# Minibinder variants against a Salmonella enterica DUF2441 protein

The target was the DUF2441 domain-containing protein from Salmonella enterica.

Target sequence: MTPVRPETEKAAKRQPVNMCQMTSGGAYPAFDIVKSPKVTLQTQGVKMTKRKFRFYHADRGNLLSPDMTIIPVNGLSVFGEQYLSRINSGNVSDVLDENVQREMLYENVRMGNFPSRPSRFSCLFGANSIPDAESFARKIIPQPTIPINIYEVFAENFVVLDMNWMDYITTDMSRQIEYARQYWYSSITQHAPLTGDRMIPTLEVLLPLPVEVGKQVSTVAFD

Starting binder sequence: MIKKVVFESELKEALRQALREVFPDISDALVEELSSEIANSGDVSLYEFEQGEKRELIFVQPFYRDGNEMAKIFVGPDDPSFDSNLQAFLDE

All structures and effects on binding described here came from computation rather than measurement.

## 1. Y64F

Y64F, in the binder's third strand, ranked lower than the starting design, which remained the baseline. Tyr64 lay against the target's Phe114, Arg117 and Tyr185, and phenylalanine kept the same neighbors. The contacts therefore did not explain the drop, although the missing hydroxyl may have suited this partly polar patch.

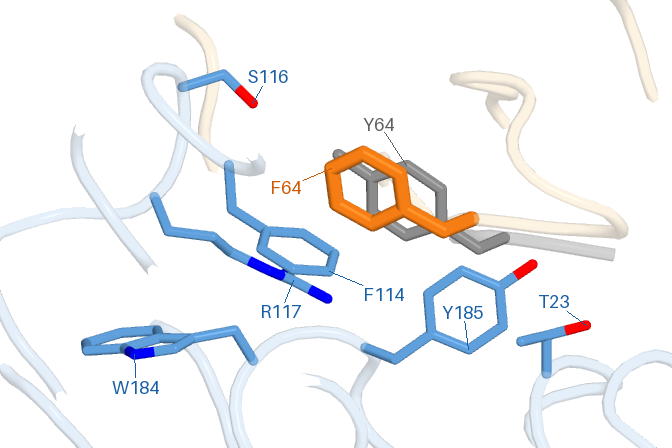
Y64F, with the old side chain in gray, the new one in orange and target residues, including Phe114, Arg117 and Tyr185, in blue. The close-ups each come from a single predicted structure, whose polar contacts are dashed; the text follows the consensus of the predictions, so the two can differ.

## 2. L57M

The third-strand replacement L57M was predicted to be harmless, but offered no gain and was not kept. Leu57 only grazed target Arg51, and methionine found no steady partner. Elsewhere, binder Asp78 lost its salt bridge to that arginine, while the like charge of binder Arg55 no longer sat near it. Losing an attraction and a repulsion together may have evened out.

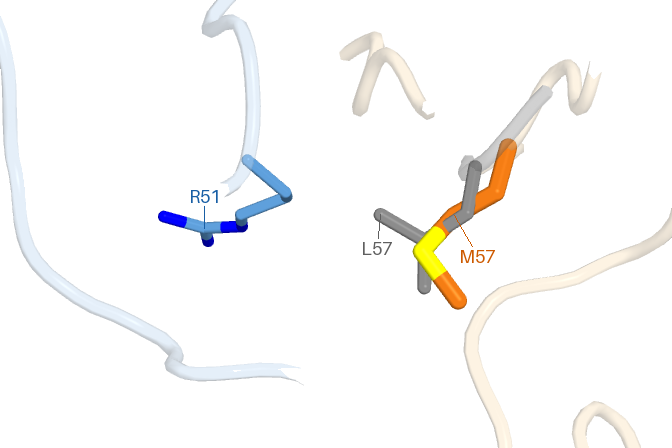
L57M beside target Arg51.

## 3. Y64T

Y64T came out far behind in the prediction and was dropped. Threonine still touched target Tyr185 but gave up the tyrosine's contacts with target Phe114 and Arg117. Threonine generally suits a strand, so the likelier problem was that it was too short to span the patch. Binder Arg55 also parted from target Arg51, without rescuing the variant.

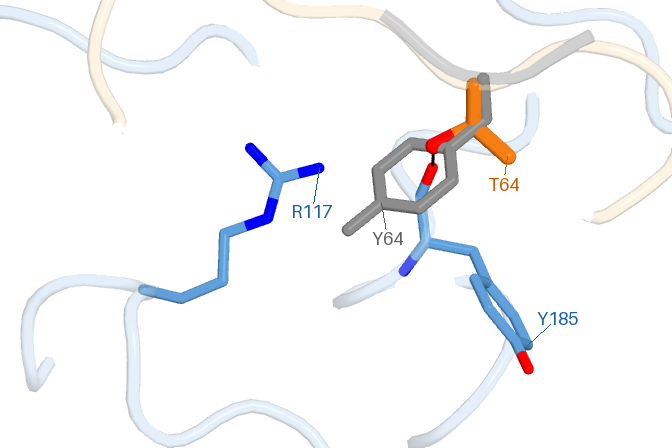
Y64T near target Arg117 and Tyr185, with the old binder laid onto the new pose.

## 4. F49Y

The predicted effect of F49Y, in the binder's second strand, was negative, so phenylalanine stayed. Phe49 rested on target Val46 and Met48, whereas tyrosine held only Val46, and binder Phe23 lost its own contact with that valine. New contacts from the binder's second helix to target Thr40 and Leu41 did not compensate. A hydroxyl was probably awkward to accommodate among these nonpolar side chains.

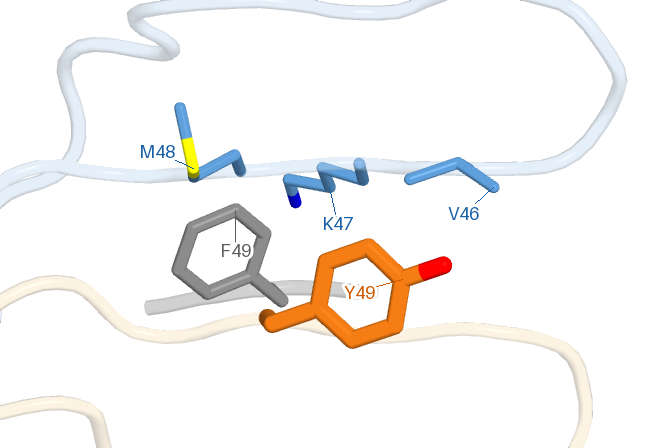
F49Y alongside target Val46, Lys47 and Met48.

## 5. L86Y

With L86Y in its third helix, the variant was expected to be a weaker binder and was set aside. Leu86 sat against target Phe31, while tyrosine hardly met that ring. The larger, flatter side chain apparently could not reproduce the leucine's fit, even with an aromatic partner nearby.

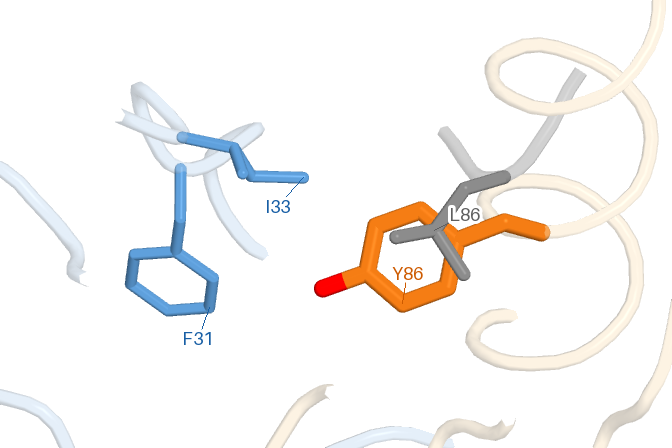
L86Y with target Phe31 and Ile33.

## 6. L90W

L90W, a turn further along the same helix, ranked level with the baseline and was not adopted. Leucine had contacted target Phe31, and tryptophan instead lay across target Ala27, Tyr28 and Pro29. The big ring seemed to trade one nonpolar contact area for another of similar worth.

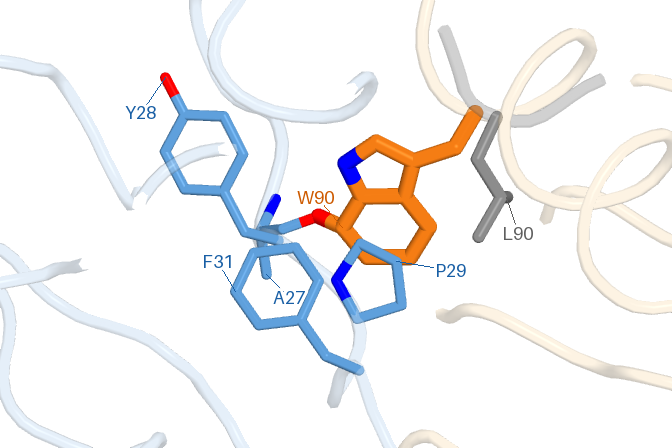
L90W with target Ala27, Tyr28, Pro29 and Phe31.

## 7. Y64D

Y64D was predicted to be very harmful, and Tyr64 was retained. Aspartate lost the target's Phe114 and Arg117 and only brushed its Tyr185. Despite the negative charge, no salt bridge formed with the arginine, and a new contact between binder Leu34 and target Leu41 did not make up the loss. Taken with the phenylalanine and threonine variants, this suggested that the ring mattered most here and the hydroxyl added something further.

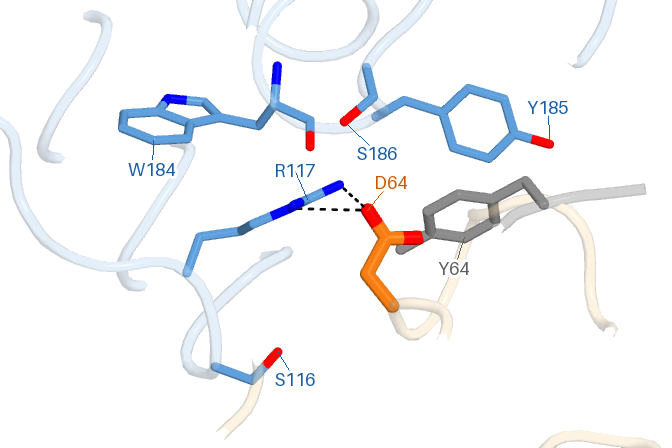
Y64D near target Ser116, Arg117 and Tyr185, with the old binder superimposed on the new pose.

## 8. F82V

F82V, in the binder's third helix, ranked lower and was discarded. Neither side chain had a steady contact with the target, so the effect was presumably indirect, perhaps through the binder's own packing or valine's poor fit to helices. Binder Phe23 left target Val46, while the second helix picked up contacts with target Leu41 and Gln44.

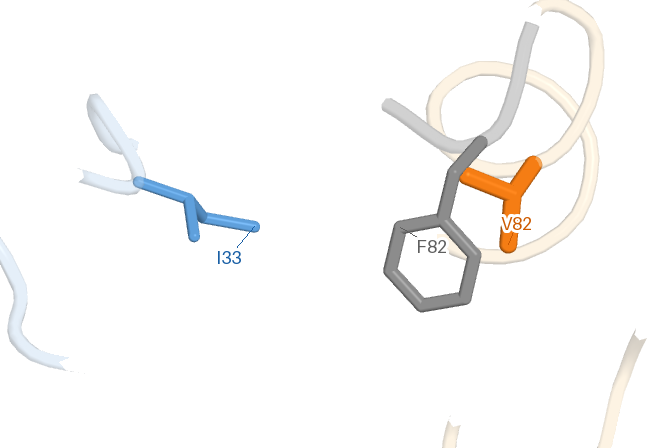
F82V and target Ile33.

## 9. L46E

The second-strand replacement L46E came out ahead in the prediction and became the baseline. Leu46 had touched target Ile33, Arg51 and Phe53, with its backbone hydrogen-bonded to that of Arg51. Glutamate gave up Ile33, kept the rest and added a salt bridge to the arginine. An acid plausibly suited these positively charged surroundings, while its methylene groups preserved some packing.

The binder also shifted on the target, which may have contributed. Binder Ser41 gained a hydrogen bond to target Lys50, and binder Leu57 settled against target Arg51 as binder Glu48 stopped packing there.

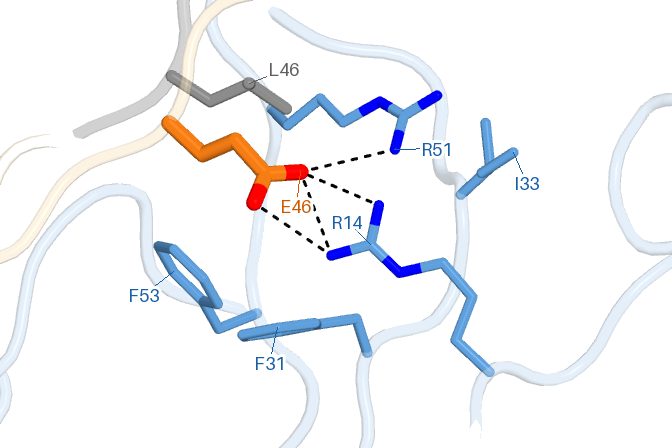
L46E among target Ile33, Arg51 and Phe53.

## 10. V44T

V44T, in the same strand, was predicted to be helpful and was carried forward with L46E. Valine had touched target Tyr28 and Phe158 and made backbone hydrogen bonds to target Asn157 and Phe158. Threonine retained only the Phe158 contacts, but added a side-chain hydrogen bond to that residue's backbone. Neighboring binder Asp43 now bonded to target Asn157 through its own backbone.

Threonine has nearly the shape of valine, and its hydroxyl probably reinforced the strand pairing. The gain came even though binder Glu46 lost its salt bridge to target Arg51.

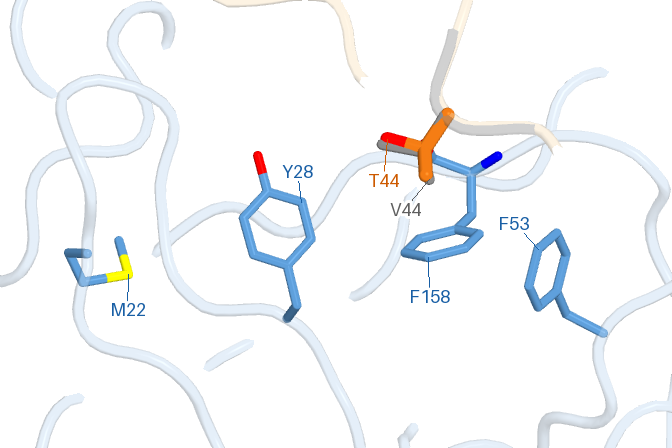
V44T with target Tyr28, Phe53 and Phe158.

## 11. E48W

The predicted effect of E48W, also in the second strand, was neutral, and the baseline stood. Glu48 formed salt bridges with target Lys35 and Arg51. Tryptophan gave these up and leaned on the arginine, which also lost its bridge to binder Asp78. The backbone hydrogen bond to target Thr49 survived, and the new packing may have offset the missing charge pairs.

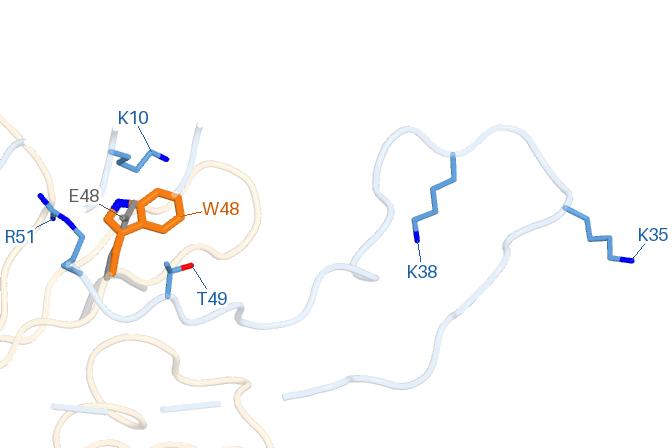
E48W near target Lys35, Thr49 and Arg51.

## 12. F23I

F23I, in a binder loop, came out about even in the prediction and was not kept. Isoleucine touched target Val46 as phenylalanine had, suggesting that either nonpolar side chain could serve. The binder repositioned at no evident net cost, with its Leu30 leaving target Gln44 and Val46 and its Glu37 leaving target Met48.

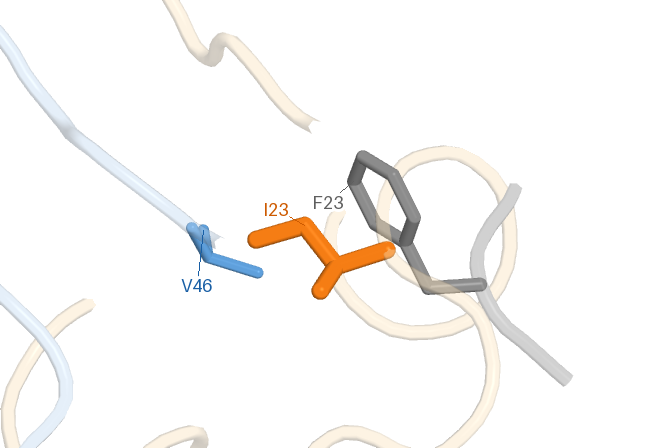
F23I next to target Val46.

## 13. Y47W

The variant with Y47W in the second strand ranked alongside the baseline, so tyrosine remained. Both rings lay against target Met48 and Lys50, whose long side chains can rest on an aromatic face. Binder Thr44 gained a backbone hydrogen bond to target Asn157, and binder Glu46 recovered its bridge to target Arg51, but these additions brought no clear advantage.

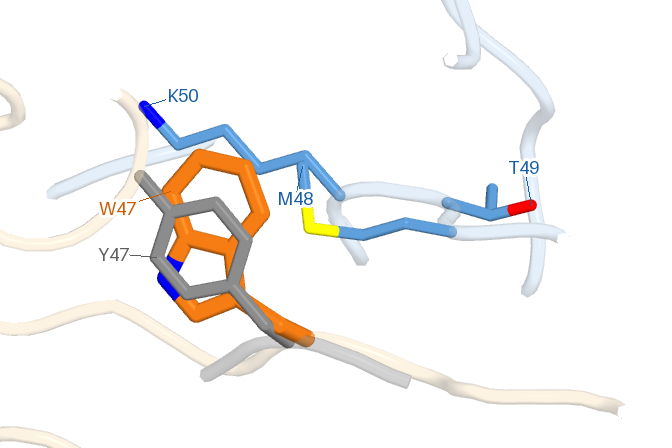
Y47W alongside target Met48, Thr49 and Lys50.

## 14. E37Q

E37Q, in the binder's second helix, was predicted to be neither helpful nor harmful and was left out. Glutamate and the similarly shaped glutamine both touched target Met48, so the charge appeared to matter little. The only contact lost was between binder Leu30 and target Gln44.

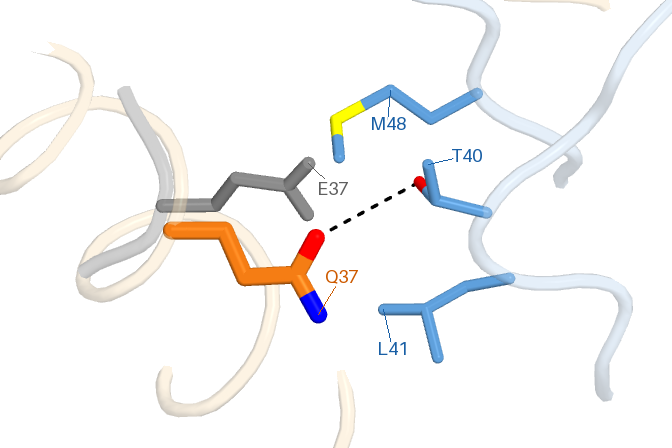
E37Q with target Thr40, Leu41 and Met48.

## 15. L34Y

The variant carrying L34Y in the second helix was expected to be a stronger binder, and it became the baseline. Leucine had touched only target Met48. Tyrosine kept that contact, extended to target Val46 and hydrogen-bonded to its backbone. The likely benefit was a ring covering nonpolar side chains while its hydroxyl satisfied the main chain beside them.

The binder's placement changed as well. Its Ile26 and Phe49 met target Val46, its Leu30 withdrew from that loop, and its Glu46 formed a salt bridge with target Arg5.

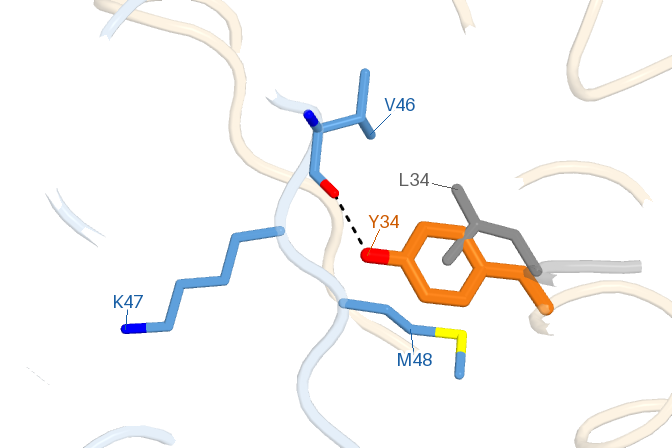
L34Y beside target Val46, Lys47 and Met48.

## 16. Y47M

Y47M was predicted to be harmful and was not carried forward. Methionine still touched target Met48 and Lys50, but the binder moved and its Ser41 lost hydrogen bonds to target Lys50 and Asn157. New contacts from binder Asp66 to target Tyr185 and from binder Leu86 to target Tyr28 did not offset this. Since tryptophan had been tolerated, a rigid ring may have held the arrangement better than a flexible chain.

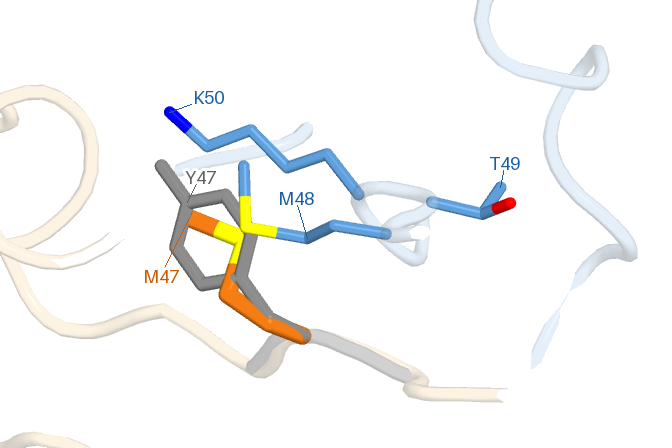
Y47M near target Met48, Thr49 and Lys50, with the old binder overlaid on the new pose.

## 17. Y34V

Y34V came out behind in the prediction, leaving Tyr34 in place. Valine touched target Met48 but, like the earlier leucine, made neither the contact nor the hydrogen bond with target Val46. As the binder shifted, its Ile38 lost target Met48 and its Ser41 lost side-chain hydrogen bonds to target Lys50 and Asn157. This supported the inference that tyrosine's reach and hydroxyl were useful, though no variant separated the two.

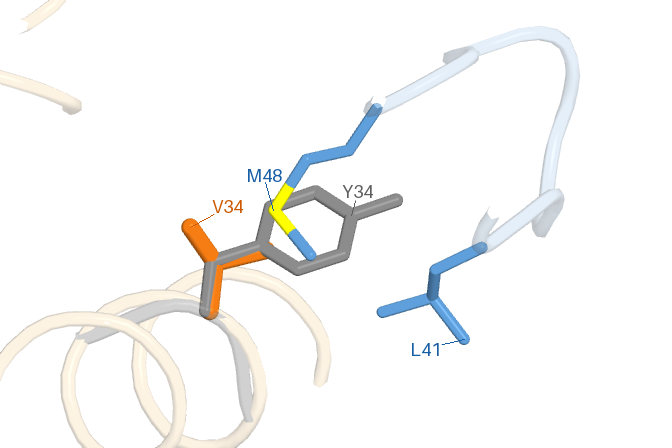
Y34V near target Leu41 and Met48, with the old binder laid onto the new pose.

## The best design and what the target favored

The best design combined L46E, V44T and L34Y. It ranked far higher than the start, and its interface was predicted with confidence.

Final binder sequence: MIKKVVFESELKEALRQALREVFPDISDALVEEYSSEIANSGDTSEYEFEQGEKRELIFVQPFYRDGNEMAKIFVGPDDPSFDSNLQAFLDE

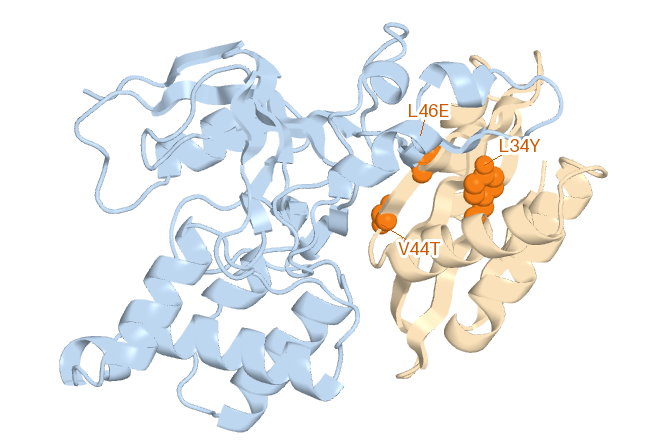
The whole final complex, with the target in pale blue, the binder in pale orange and the side chains introduced by L34Y, V44T and L46E as orange spheres.

The predictions favored a binder whose second strand paired backbone to backbone with the target, joining binder Thr44, Glu46, Glu48 and Glu50 to target Phe158, Arg51, Thr49 and Lys47, respectively. Along this strand, they preferred a small hydroxyl-bearing side chain at position 44 and an acid at position 46, near target Arg5 and Arg51, although its salt bridges varied between models.

Around target Val46, Met48 and Lys50, the predictions favored aromatic binder residues: tyrosine at 34, tyrosine or tryptophan at 47, and phenylalanine at 49. The patch of target Phe114, Arg117 and Tyr185 was best served by binder Tyr64, which in the final model also hydrogen-bonded to the backbone of target Ser116. Binder positions 23, 37, 48, 57 and 90 each tolerated the one alternative tried.

The clearest thing to avoid was a short polar or acidic side chain at binder position 64. The predictions also disfavored removing the hydroxyl there, placing tyrosine at 49 or 86, and exchanging the rings at 34, 47 or 82 for the aliphatic side chains tried.